The target is a DUF4143 domain-containing protein from Actinomycetes.

Target sequence: MEVDAVIETPDGRLIGIEVKAGATVRTDDLAGLRNLARHAGDRFVAGYVVYTGGQTLPFGDRLRAIPLDALWTLAP

Starting nanobody, numbered sequentially along the chain: EVQLVESGGGLVQTGDSLRLSCAASGSDSELDVVAWFRQAPGKQRELVARVGLIGITNYADFAKVRFTISRDTAKQTVYLQMSSLRPEDTAVYYCAVYVNGRTYWGQGTQVTVSS

The two are predicted to dock like this:
């Protein structure tokens, strides 16, 4: 039960990222991020499921699913 | 629908500082990507600065030292702090955001830097 990436900010806070090859995000898809949040406590800032759907979907607890396009949209 | 209103532009002199603001409204979600672009007369619109997923910033070469993009999530506002302005910075500056799979653009704010 692990996430695809964990990013640590300079002040020690954590951001979790899962990548899903699908347009539908279910509650079970958040399990790794929820586990990270529980383990990291107050250090956990946000978790993202990056998926192939078109909408930004909130899941509470600082978790949301976002379109994969966000990685390169409005980039140079 | 998301609406963006830029402000803070104006006429300034070489060497001055200026802070641009972009107020976003109409989104239920936090903005996924926020950015500033600019377009000088007769030129293509170009990226100035971008804050992407996870807070990673990207700056154009001309902006790396002199400009800072920031955001205030509570106010749904995006800022561009511009320092050491030069005449070549003269352009219309546009706020842009990406959320819910769509890109939204403001109408722009004019920045004019005289020598």
């Amino acid at each position: 039960m692990e996430v695809d990436a964990v990013i640590e900010t300079p002040d020690g806070r954590l951001i979790g990222i899962e990548v899903k090859a699908g347009a539908t995000v279910r509650t079970d898809d958040l399990a790794g991020l929820r586990n990270l949040a529980r383990h990291a406590g107050d250090r956990f800032v946000a978790g993202y499921v990056v998926y192939t759907g078109g909408q930004t979907l909130p899941f509470g607890d600082r978790l949301r699913a976002i379109p994969l396009d966000a990685l390169w949209t409005l980039a140079p | 629908e998301v609406q963006l209103v830029e402000s803070g532009g104006g006429l300034v002199q070489t060497g001055d500082s200026l802070r641009l603001s972009c107020a976003a409204s109409g989104s239920d979600s936090e903005l996924d990507v926020v950015a500033w672009f600019r377009q000088a007369p007769g030129k293509q619109r170009e990226l100035v600065a971008r804050v992407g997923l996870i807070g990673i910033t990207n700056y154009a070469d001309f902006a790396k030292v002199r400009f800072t993009i920031s955001r205030d999530t509570a106010k749904q506002t995006v800022y561009l702090q511009m320092s050491s302005l030069r005449p070549e910075d003269t352009a219309v500056y546009y706020c842009a955001v990406y959320v819910n799979g769509r890109t939204y653009w403001g109408q722009g704010t004019q920045v004019t830097v005289s020598s």

Every structure and every effect on binding described here comes from computation rather than experiment.

## Mutant 1

Asparagine 100 to aspartate with threonine 103 to aspartate, both in the binder's CDR3, lowers predicted binding relative to the starting design, which remains the parent. In the parent, Asn100 hydrogen-bonds with target Thr56, and Thr103 rests against target Leu74. The mutant cannot be placed reliably on the target. Aspartate lacks the amide hydrogen-bond donor of asparagine, which may matter beside Thr56.

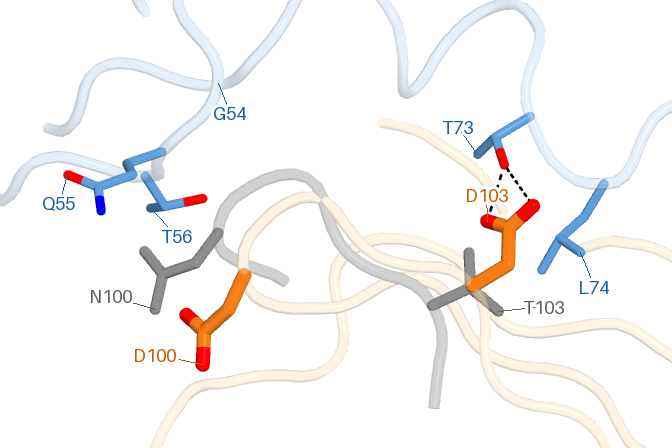
Positions 100 and 103 changed to aspartate near target Thr56 and Leu74, with old side chains gray, new ones orange and target residues blue. Dashes in these pictures mark polar contacts in a single prediction; the text counts only contacts that most of the models share.

## Mutant 2

Isoleucine 54 to alanine (CDR2) with threonine 103 to aspartate (CDR3) gives a predicted tighter binder, which becomes the parent. Ile54 lies against target Ile7, Ile15, Ile17 and Tyr48, whereas alanine reaches only Ile15. Asp103 keeps the contact with target Leu74 and adds a hydrogen bond to Thr73. That bond may outweigh the lost packing, although the substitutions are not separated. Since Asp103 is accommodated here, Asp100 is the likelier liability in mutant 1.

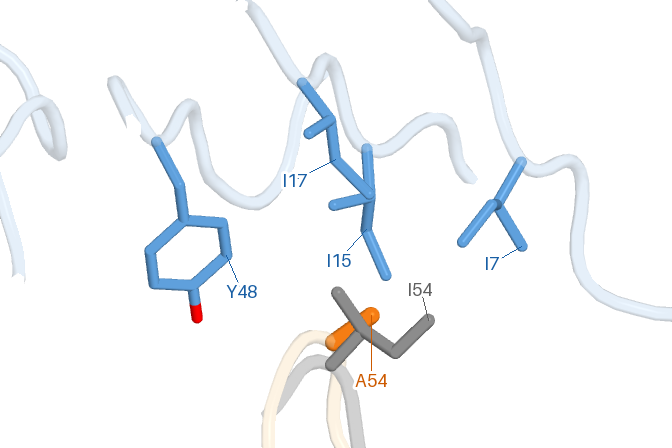
Isoleucine 54 to alanine, with target Ile7, Ile15, Ile17 and Tyr48.

## Mutant 3

Leucine 31 to isoleucine (CDR1) with leucine 53 to methionine (CDR2) shifts predicted binding sharply downward, and no dependable complex emerges. The parent's Leu31 only grazes target Arg64, but Leu53 sits against target Tyr48, Ile66 and Leu71. Methionine is also nonpolar, yet its longer, flexible chain may fit this patch less well.

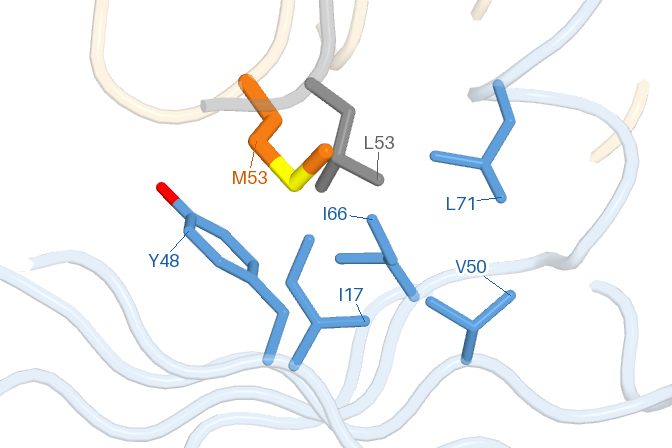
Leucine 53 to methionine, with target Tyr48, Ile66 and Leu71.

## Mutant 4

For leucine 31 to phenylalanine (CDR1) with glycine 55 to valine (CDR2), the prediction is strongly favorable, and both substitutions pass into the parent. Phe31, like leucine, hardly reaches target Arg64. Val55 adds a contact with target Arg13, probably along its aliphatic stem, where glycine has no stable partner.

Elsewhere, binder Leu47 gains target Ala75 and binder Val99 gains target Thr56, while binder Leu53 and Ala54 lose their packing against target Ile66 and Ile15, respectively. The interface appears to resettle, so the gain cannot be assigned to valine alone.

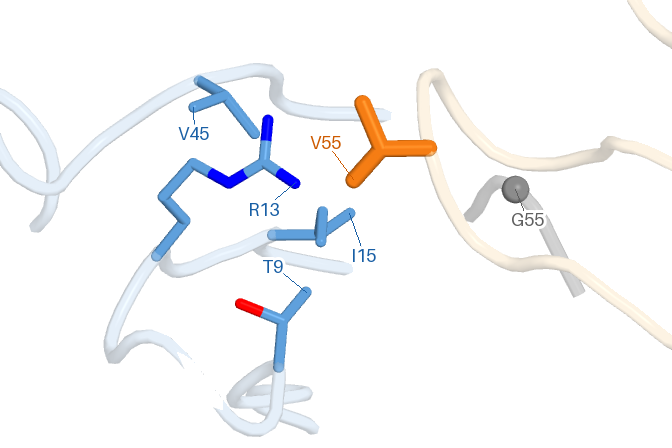
Glycine 55 to valine, with target Thr9, Arg13, Ile15 and Val45.

## Mutant 5

With alanine 96 to isoleucine and asparagine 100 to glycine, both in CDR3, predicted binding is much worse and the binding mode is uncertain. Ala96 contacts target Leu74, and isoleucine may crowd that site. Glycine removes the Asn100 side chain from beside target Thr56 and probably loosens the binder loop.

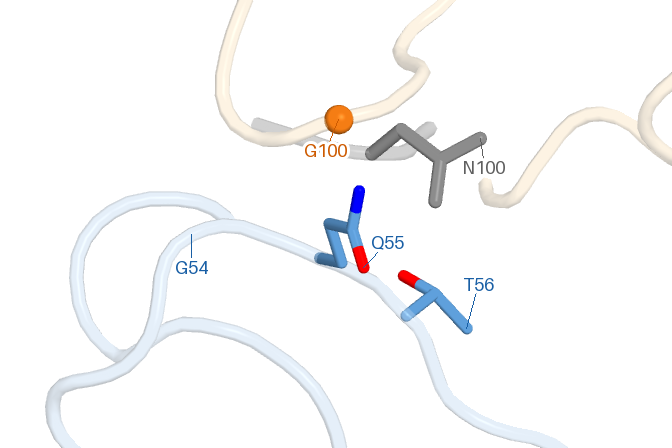
Asparagine 100 to glycine, with target Gly54, Gln55 and Thr56.

## Mutant 6

The mutant carrying arginine 50 to glutamine (CDR2) and asparagine 100 to threonine (CDR3) ranks far below the parent for predicted binding, without a trustworthy pose. Arg50 hydrogen-bonds to the backbone of target Ala70, Thr73 and Leu74, at the end of a helix, where exposed carbonyls suit a positive group. Shorter, neutral glutamine is unlikely to reproduce this network. Threonine may also disturb the bonds to target Thr56.

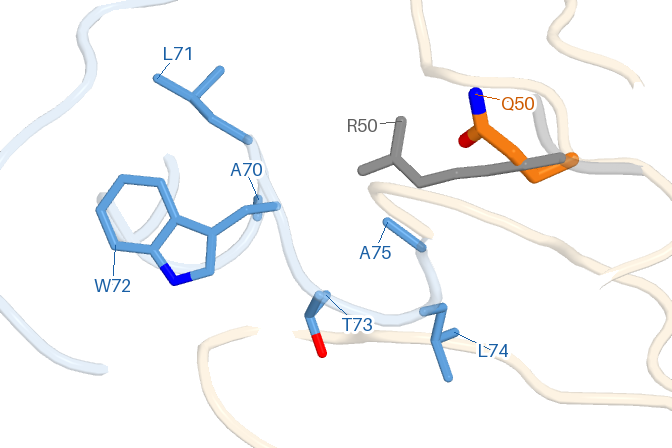
Arginine 50 to glutamine, overlaid on the parent's pose, with target Ala70, Thr73 and Leu74.

## Mutant 7

Aspartate 32 to leucine (CDR1) with valine 97 to serine (CDR3) takes predicted binding far down, leaving the complex unresolved. In the parent, Asp32 hydrogen-bonds to target Thr56, contacts Ile66 and forms a salt bridge with Arg64. Leucine can supply neither polar interaction. Val97 is only marginally in contact with target Leu74, so any effect of serine is probably indirect.

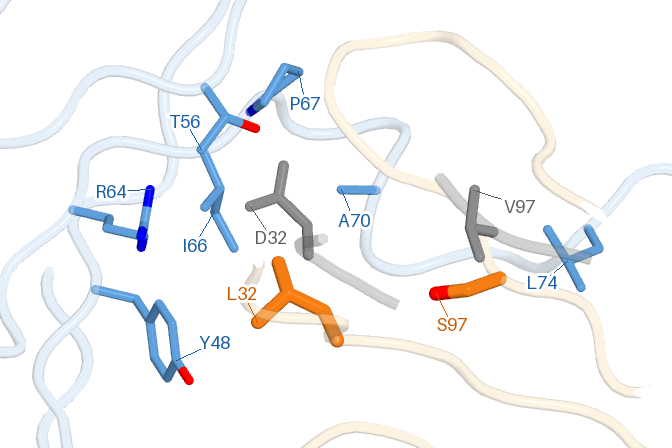
Aspartate 32 to leucine and valine 97 to serine, with target Thr56, Arg64, Ile66 and Leu74.

## Mutant 8

Alanine 35 to phenylalanine (CDR1) with tyrosine 98 to leucine (CDR3) yields a much looser predicted binder that finds no clear position on the target. Ala35 abuts target Leu74, probably leaving little room for a ring. Tyr98 spreads across target Pro67, Asp69, Ala70 and Thr73, a surface that leucine would cover less fully.

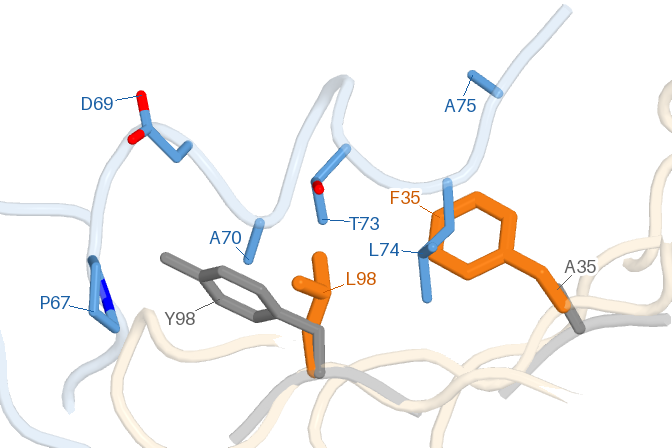
Tyrosine 98 to leucine and alanine 35 to phenylalanine, overlaid on the parent's pose, with target Pro67, Asp69, Ala70 and Leu74.

## Mutant 9

Arginine 50 to isoleucine with leucine 53 to valine, both in CDR2, shifts predicted binding very unfavorably, and the pose is unreliable. An isoleucine side chain cannot donate the hydrogen bonds that Arg50 makes to the target backbone. Valine has less reach than Leu53 toward target Tyr48 and Leu71. Either change could account for the loss.

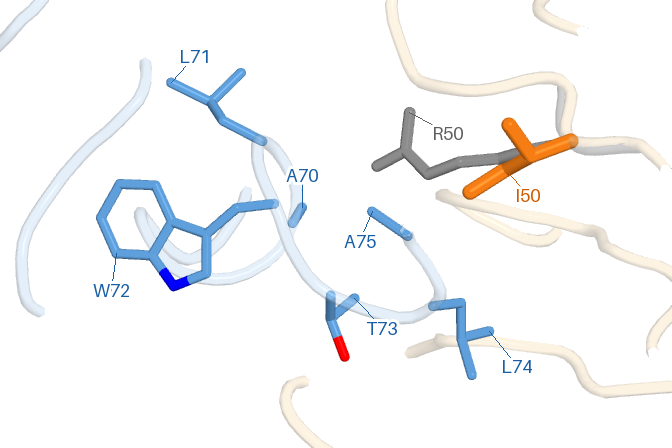
Arginine 50 to isoleucine, overlaid on the parent's pose, with target Ala70, Thr73 and Leu74.

## Mutant 10

For tyrosine 98 to histidine with aspartate 103 to glutamate, both in CDR3, the computed effect on binding is strongly unfavorable. His98 retains target Ala70 and Thr73 and hydrogen-bonds to Asp69, but loses Pro67. Glu103 preserves the contacts of aspartate with target Thr73 and Leu74.

The binder's CDR1 contacts also rearrange: Asp32 gains target Ala70 but loses its salt bridge to Arg64, and Val33 trades target Ala70 for Thr73. Binder Leu47 loses target Ala75. The new hydrogen bond apparently does not compensate for these losses.

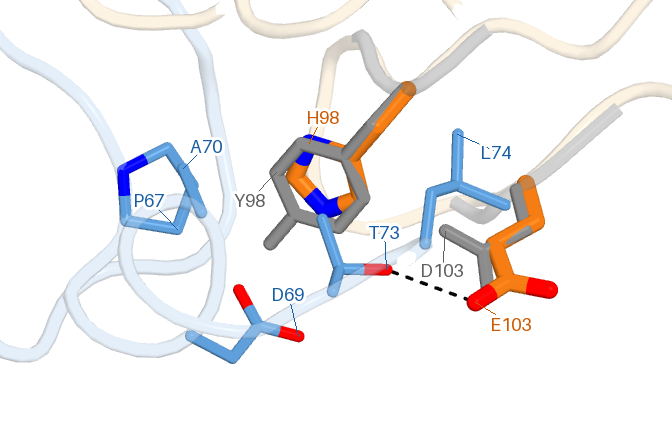
Tyrosine 98 to histidine and aspartate 103 to glutamate, with target Pro67, Asp69, Thr73 and Leu74.

## Mutant 11

With asparagine 100 to glutamate and glycine 101 to phenylalanine, both in CDR3, predicted binding worsens greatly and no convincing complex forms. Asn100 and Gly101 hydrogen-bond to target Thr56 and Gly54, respectively, the latter backbone to backbone. Such pairing needs a close approach, which a longer acid and a bulky ring may obstruct.

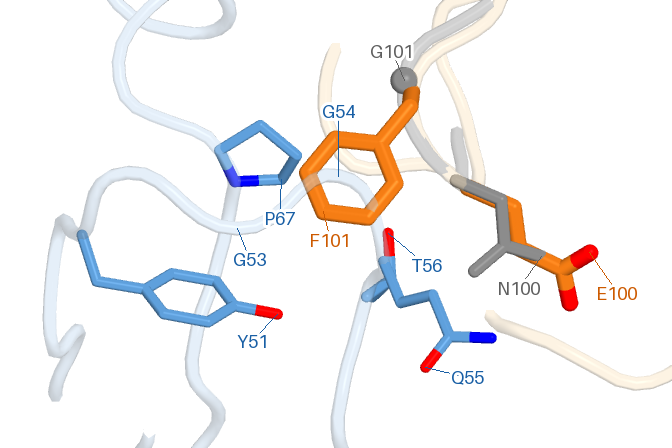
Glycine 101 to phenylalanine and asparagine 100 to glutamate, overlaid on the parent's pose, with target Gly54, Gln55 and Thr56.

## Mutant 12

Against the parent, alanine 35 to tyrosine (CDR1) with valine 99 to isoleucine (CDR3) ranks much lower for predicted binding, and its placement is doubtful. Isoleucine only modestly enlarges the side chain touching target Thr56. Tyrosine, like phenylalanine in mutant 8, puts a ring where alanine meets target Leu74, again suggesting crowding.

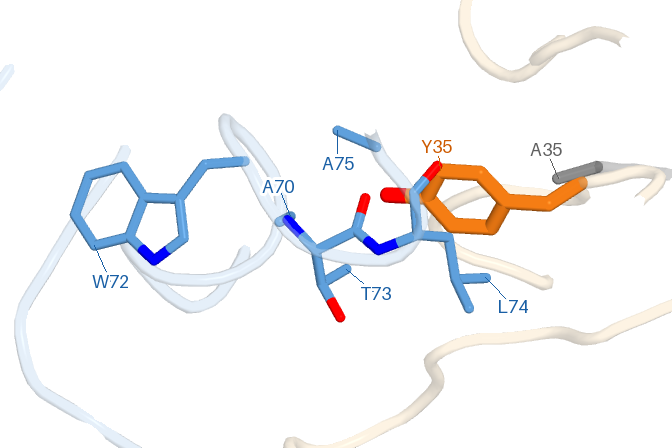
Alanine 35 to tyrosine, overlaid on the parent's pose, with target Thr73, Leu74 and Ala75.

## Mutant 13

Leucine 53 to glutamate with isoleucine 56 to leucine, both in CDR2, brings predicted binding steeply down, with no well-defined pose. Glutamate would put a charge against target Tyr48 and Leu71, where shedding water is probably costly. The change at binder Ile56 is milder but reshapes the side chain contacting target Ile15.

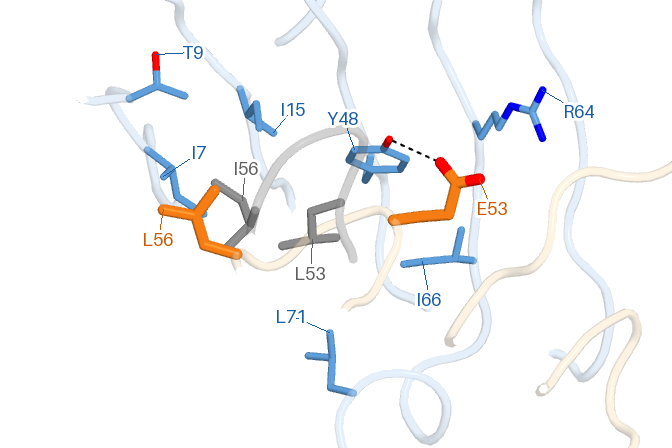
Leucine 53 to glutamate and isoleucine 56 to leucine, with target Ile15, Tyr48 and Leu71.

## Mutant 14

Phenylalanine 31 to tyrosine with valine 33 to aspartate, both in CDR1, makes a far weaker predicted binder whose orientation is uncertain. Phe31 is peripheral, whereas Val33 nestles against target Ala70 and Leu74. A carboxylate on that nonpolar surface is the more plausible cause.

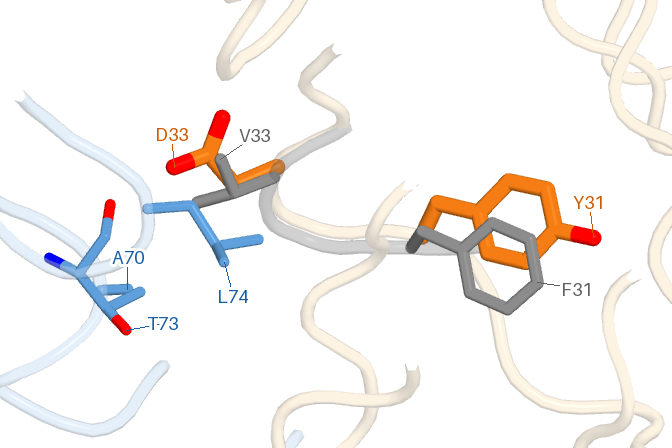
Phenylalanine 31 to tyrosine and valine 33 to aspartate, overlaid on the parent's pose, with target Ala70, Thr73 and Leu74.

## Mutant 15

Valine 55 to proline (CDR2) with tyrosine 98 to arginine (CDR3) moves predicted binding far below that of the parent, and the complex is poorly defined. Proline may distort the binder loop that meets target Arg13. Arginine could in principle pair with target Asp69, but it gives up the aromatic ring lying over Pro67 and Ala70.

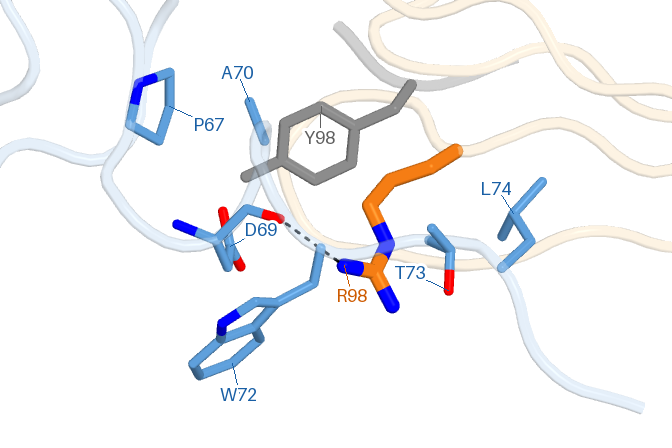
Tyrosine 98 to arginine, with target Pro67, Asp69, Ala70 and Thr73.

## Mutant 16

For glycine 101 to asparagine with aspartate 103 to tryptophan, both in CDR3, the prediction is very unfavorable and offers no reliable geometry. Tryptophan replaces the small carboxylate bonded to target Thr73 with a large ring system. Asparagine may hinder the backbone pairing with target Gly54.

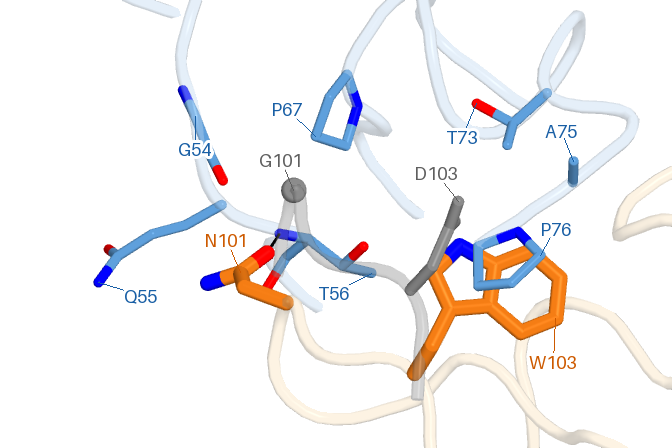
Aspartate 103 to tryptophan and glycine 101 to asparagine, with target Gly54, Thr56 and Thr73.

## Mutant 17

With leucine 53 to glutamate (CDR2) and valine 97 to isoleucine (CDR3), predicted binding is much poorer and the binder has no settled placement. Val97 scarcely meets target Leu74. Glu53 recurs from mutant 13 with a different partner, supporting the inference that charge is unwelcome beside target Tyr48 and Leu71.

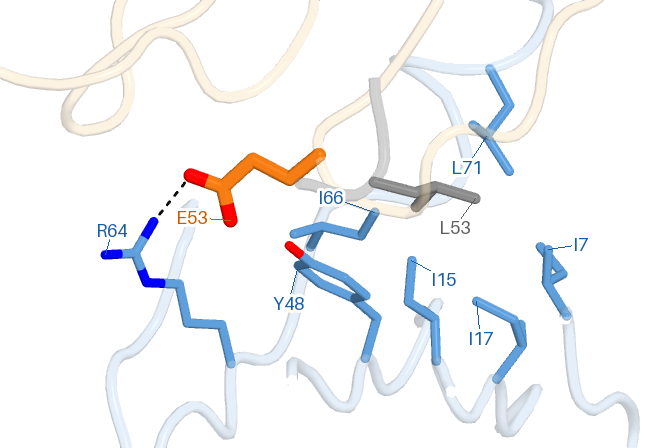
Leucine 53 to glutamate, with target Tyr48, Ile66 and Leu71.

## Mutant 18

The mutant with valine 33 to methionine (CDR1) and valine 97 to isoleucine (CDR3) ranks far beneath the parent for predicted binding, again without a credible pose. Methionine may overfill the space against target Ala70 and Leu74. However, Ile97 is shared with mutant 17 and could contribute to both results.

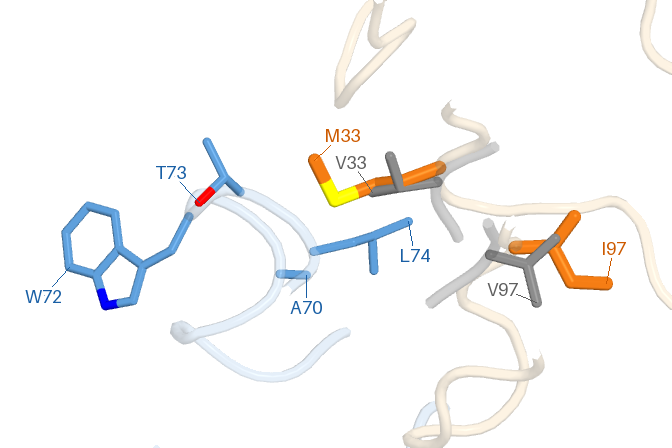
Valine 33 to methionine and valine 97 to isoleucine, with target Ala70, Thr73 and Leu74.

## Mutant 19

Leucine 53 to isoleucine (CDR2) with glycine 101 to serine (CDR3) reduces predicted binding. Ile53 keeps target Tyr48 and Leu71 and adds Ile66. Ser101 preserves the backbone pairing with target Gly54 and adds further hydrogen bonding and packing there. Binder Ala54 regains target Ile15, but binder Ala35, Leu47 and Ile56 lose target Leu74, Ala75 and Ile15, respectively. The local gains do not explain the decline, which may reflect these more distant losses.

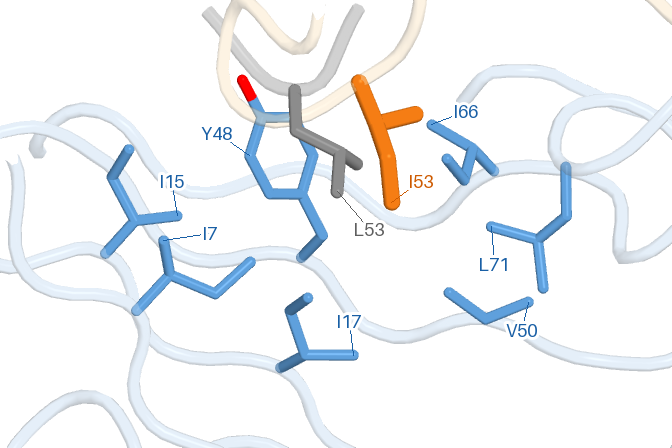
Leucine 53 to isoleucine, with target Tyr48, Ile66 and Leu71.

## Final design

Mutant 4 is the best design overall, with far better predicted binding than the start. It carries leucine 31 to phenylalanine, isoleucine 54 to alanine, glycine 55 to valine and threonine 103 to aspartate.

Final sequence: EVQLVESGGGLVQTGDSLRLSCAASGSDSEFDVVAWFRQAPGKQRELVARVGLAVITNYADFAKVRFTISRDTAKQTVYLQMSSLRPEDTAVYYCAVYVNGRDYWGQGTQVTVSS

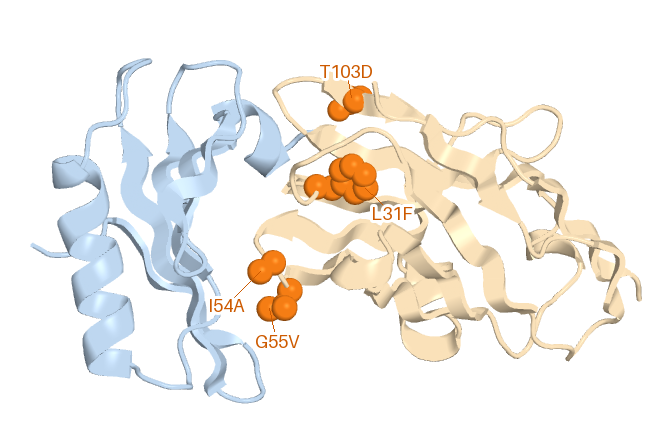
The final complex, with the target pale blue, the binder pale orange and side chains that differ from the start as orange spheres.

The predictions favor a close nonpolar fit around target Leu74, formed by small side chains at binder positions 33, 35 and 96 together with framework Phe37 and Trp105. Binder Tyr98 supplies a broad ring over target Pro67 and Ala70, and Leu53 covers target Tyr48 and Leu71. Nearby, binder Ala54 hydrogen-bonds through its backbone to target Tyr48, while Val55 and Ile56 meet target Arg13 and Ile15.

The favored polar contacts are binder Arg50 against the target backbone at Ala70, Thr73 and Leu74, binder Glu30 and Asp32 against target Arg64, and binder Asp103 against target Thr73. Binder Asn100 and Gly101 pair closely with target Thr56 and Gly54.

Because every mutant carries paired substitutions, preferences at single positions remain inferences. The predictions argue against acids at binder positions 33 and 53, added bulk at 35, 96 and 101, and replacement of Asp32, Arg50, Tyr98 or Asn100. They also disfavor new local contacts that come at the expense of the surrounding interface.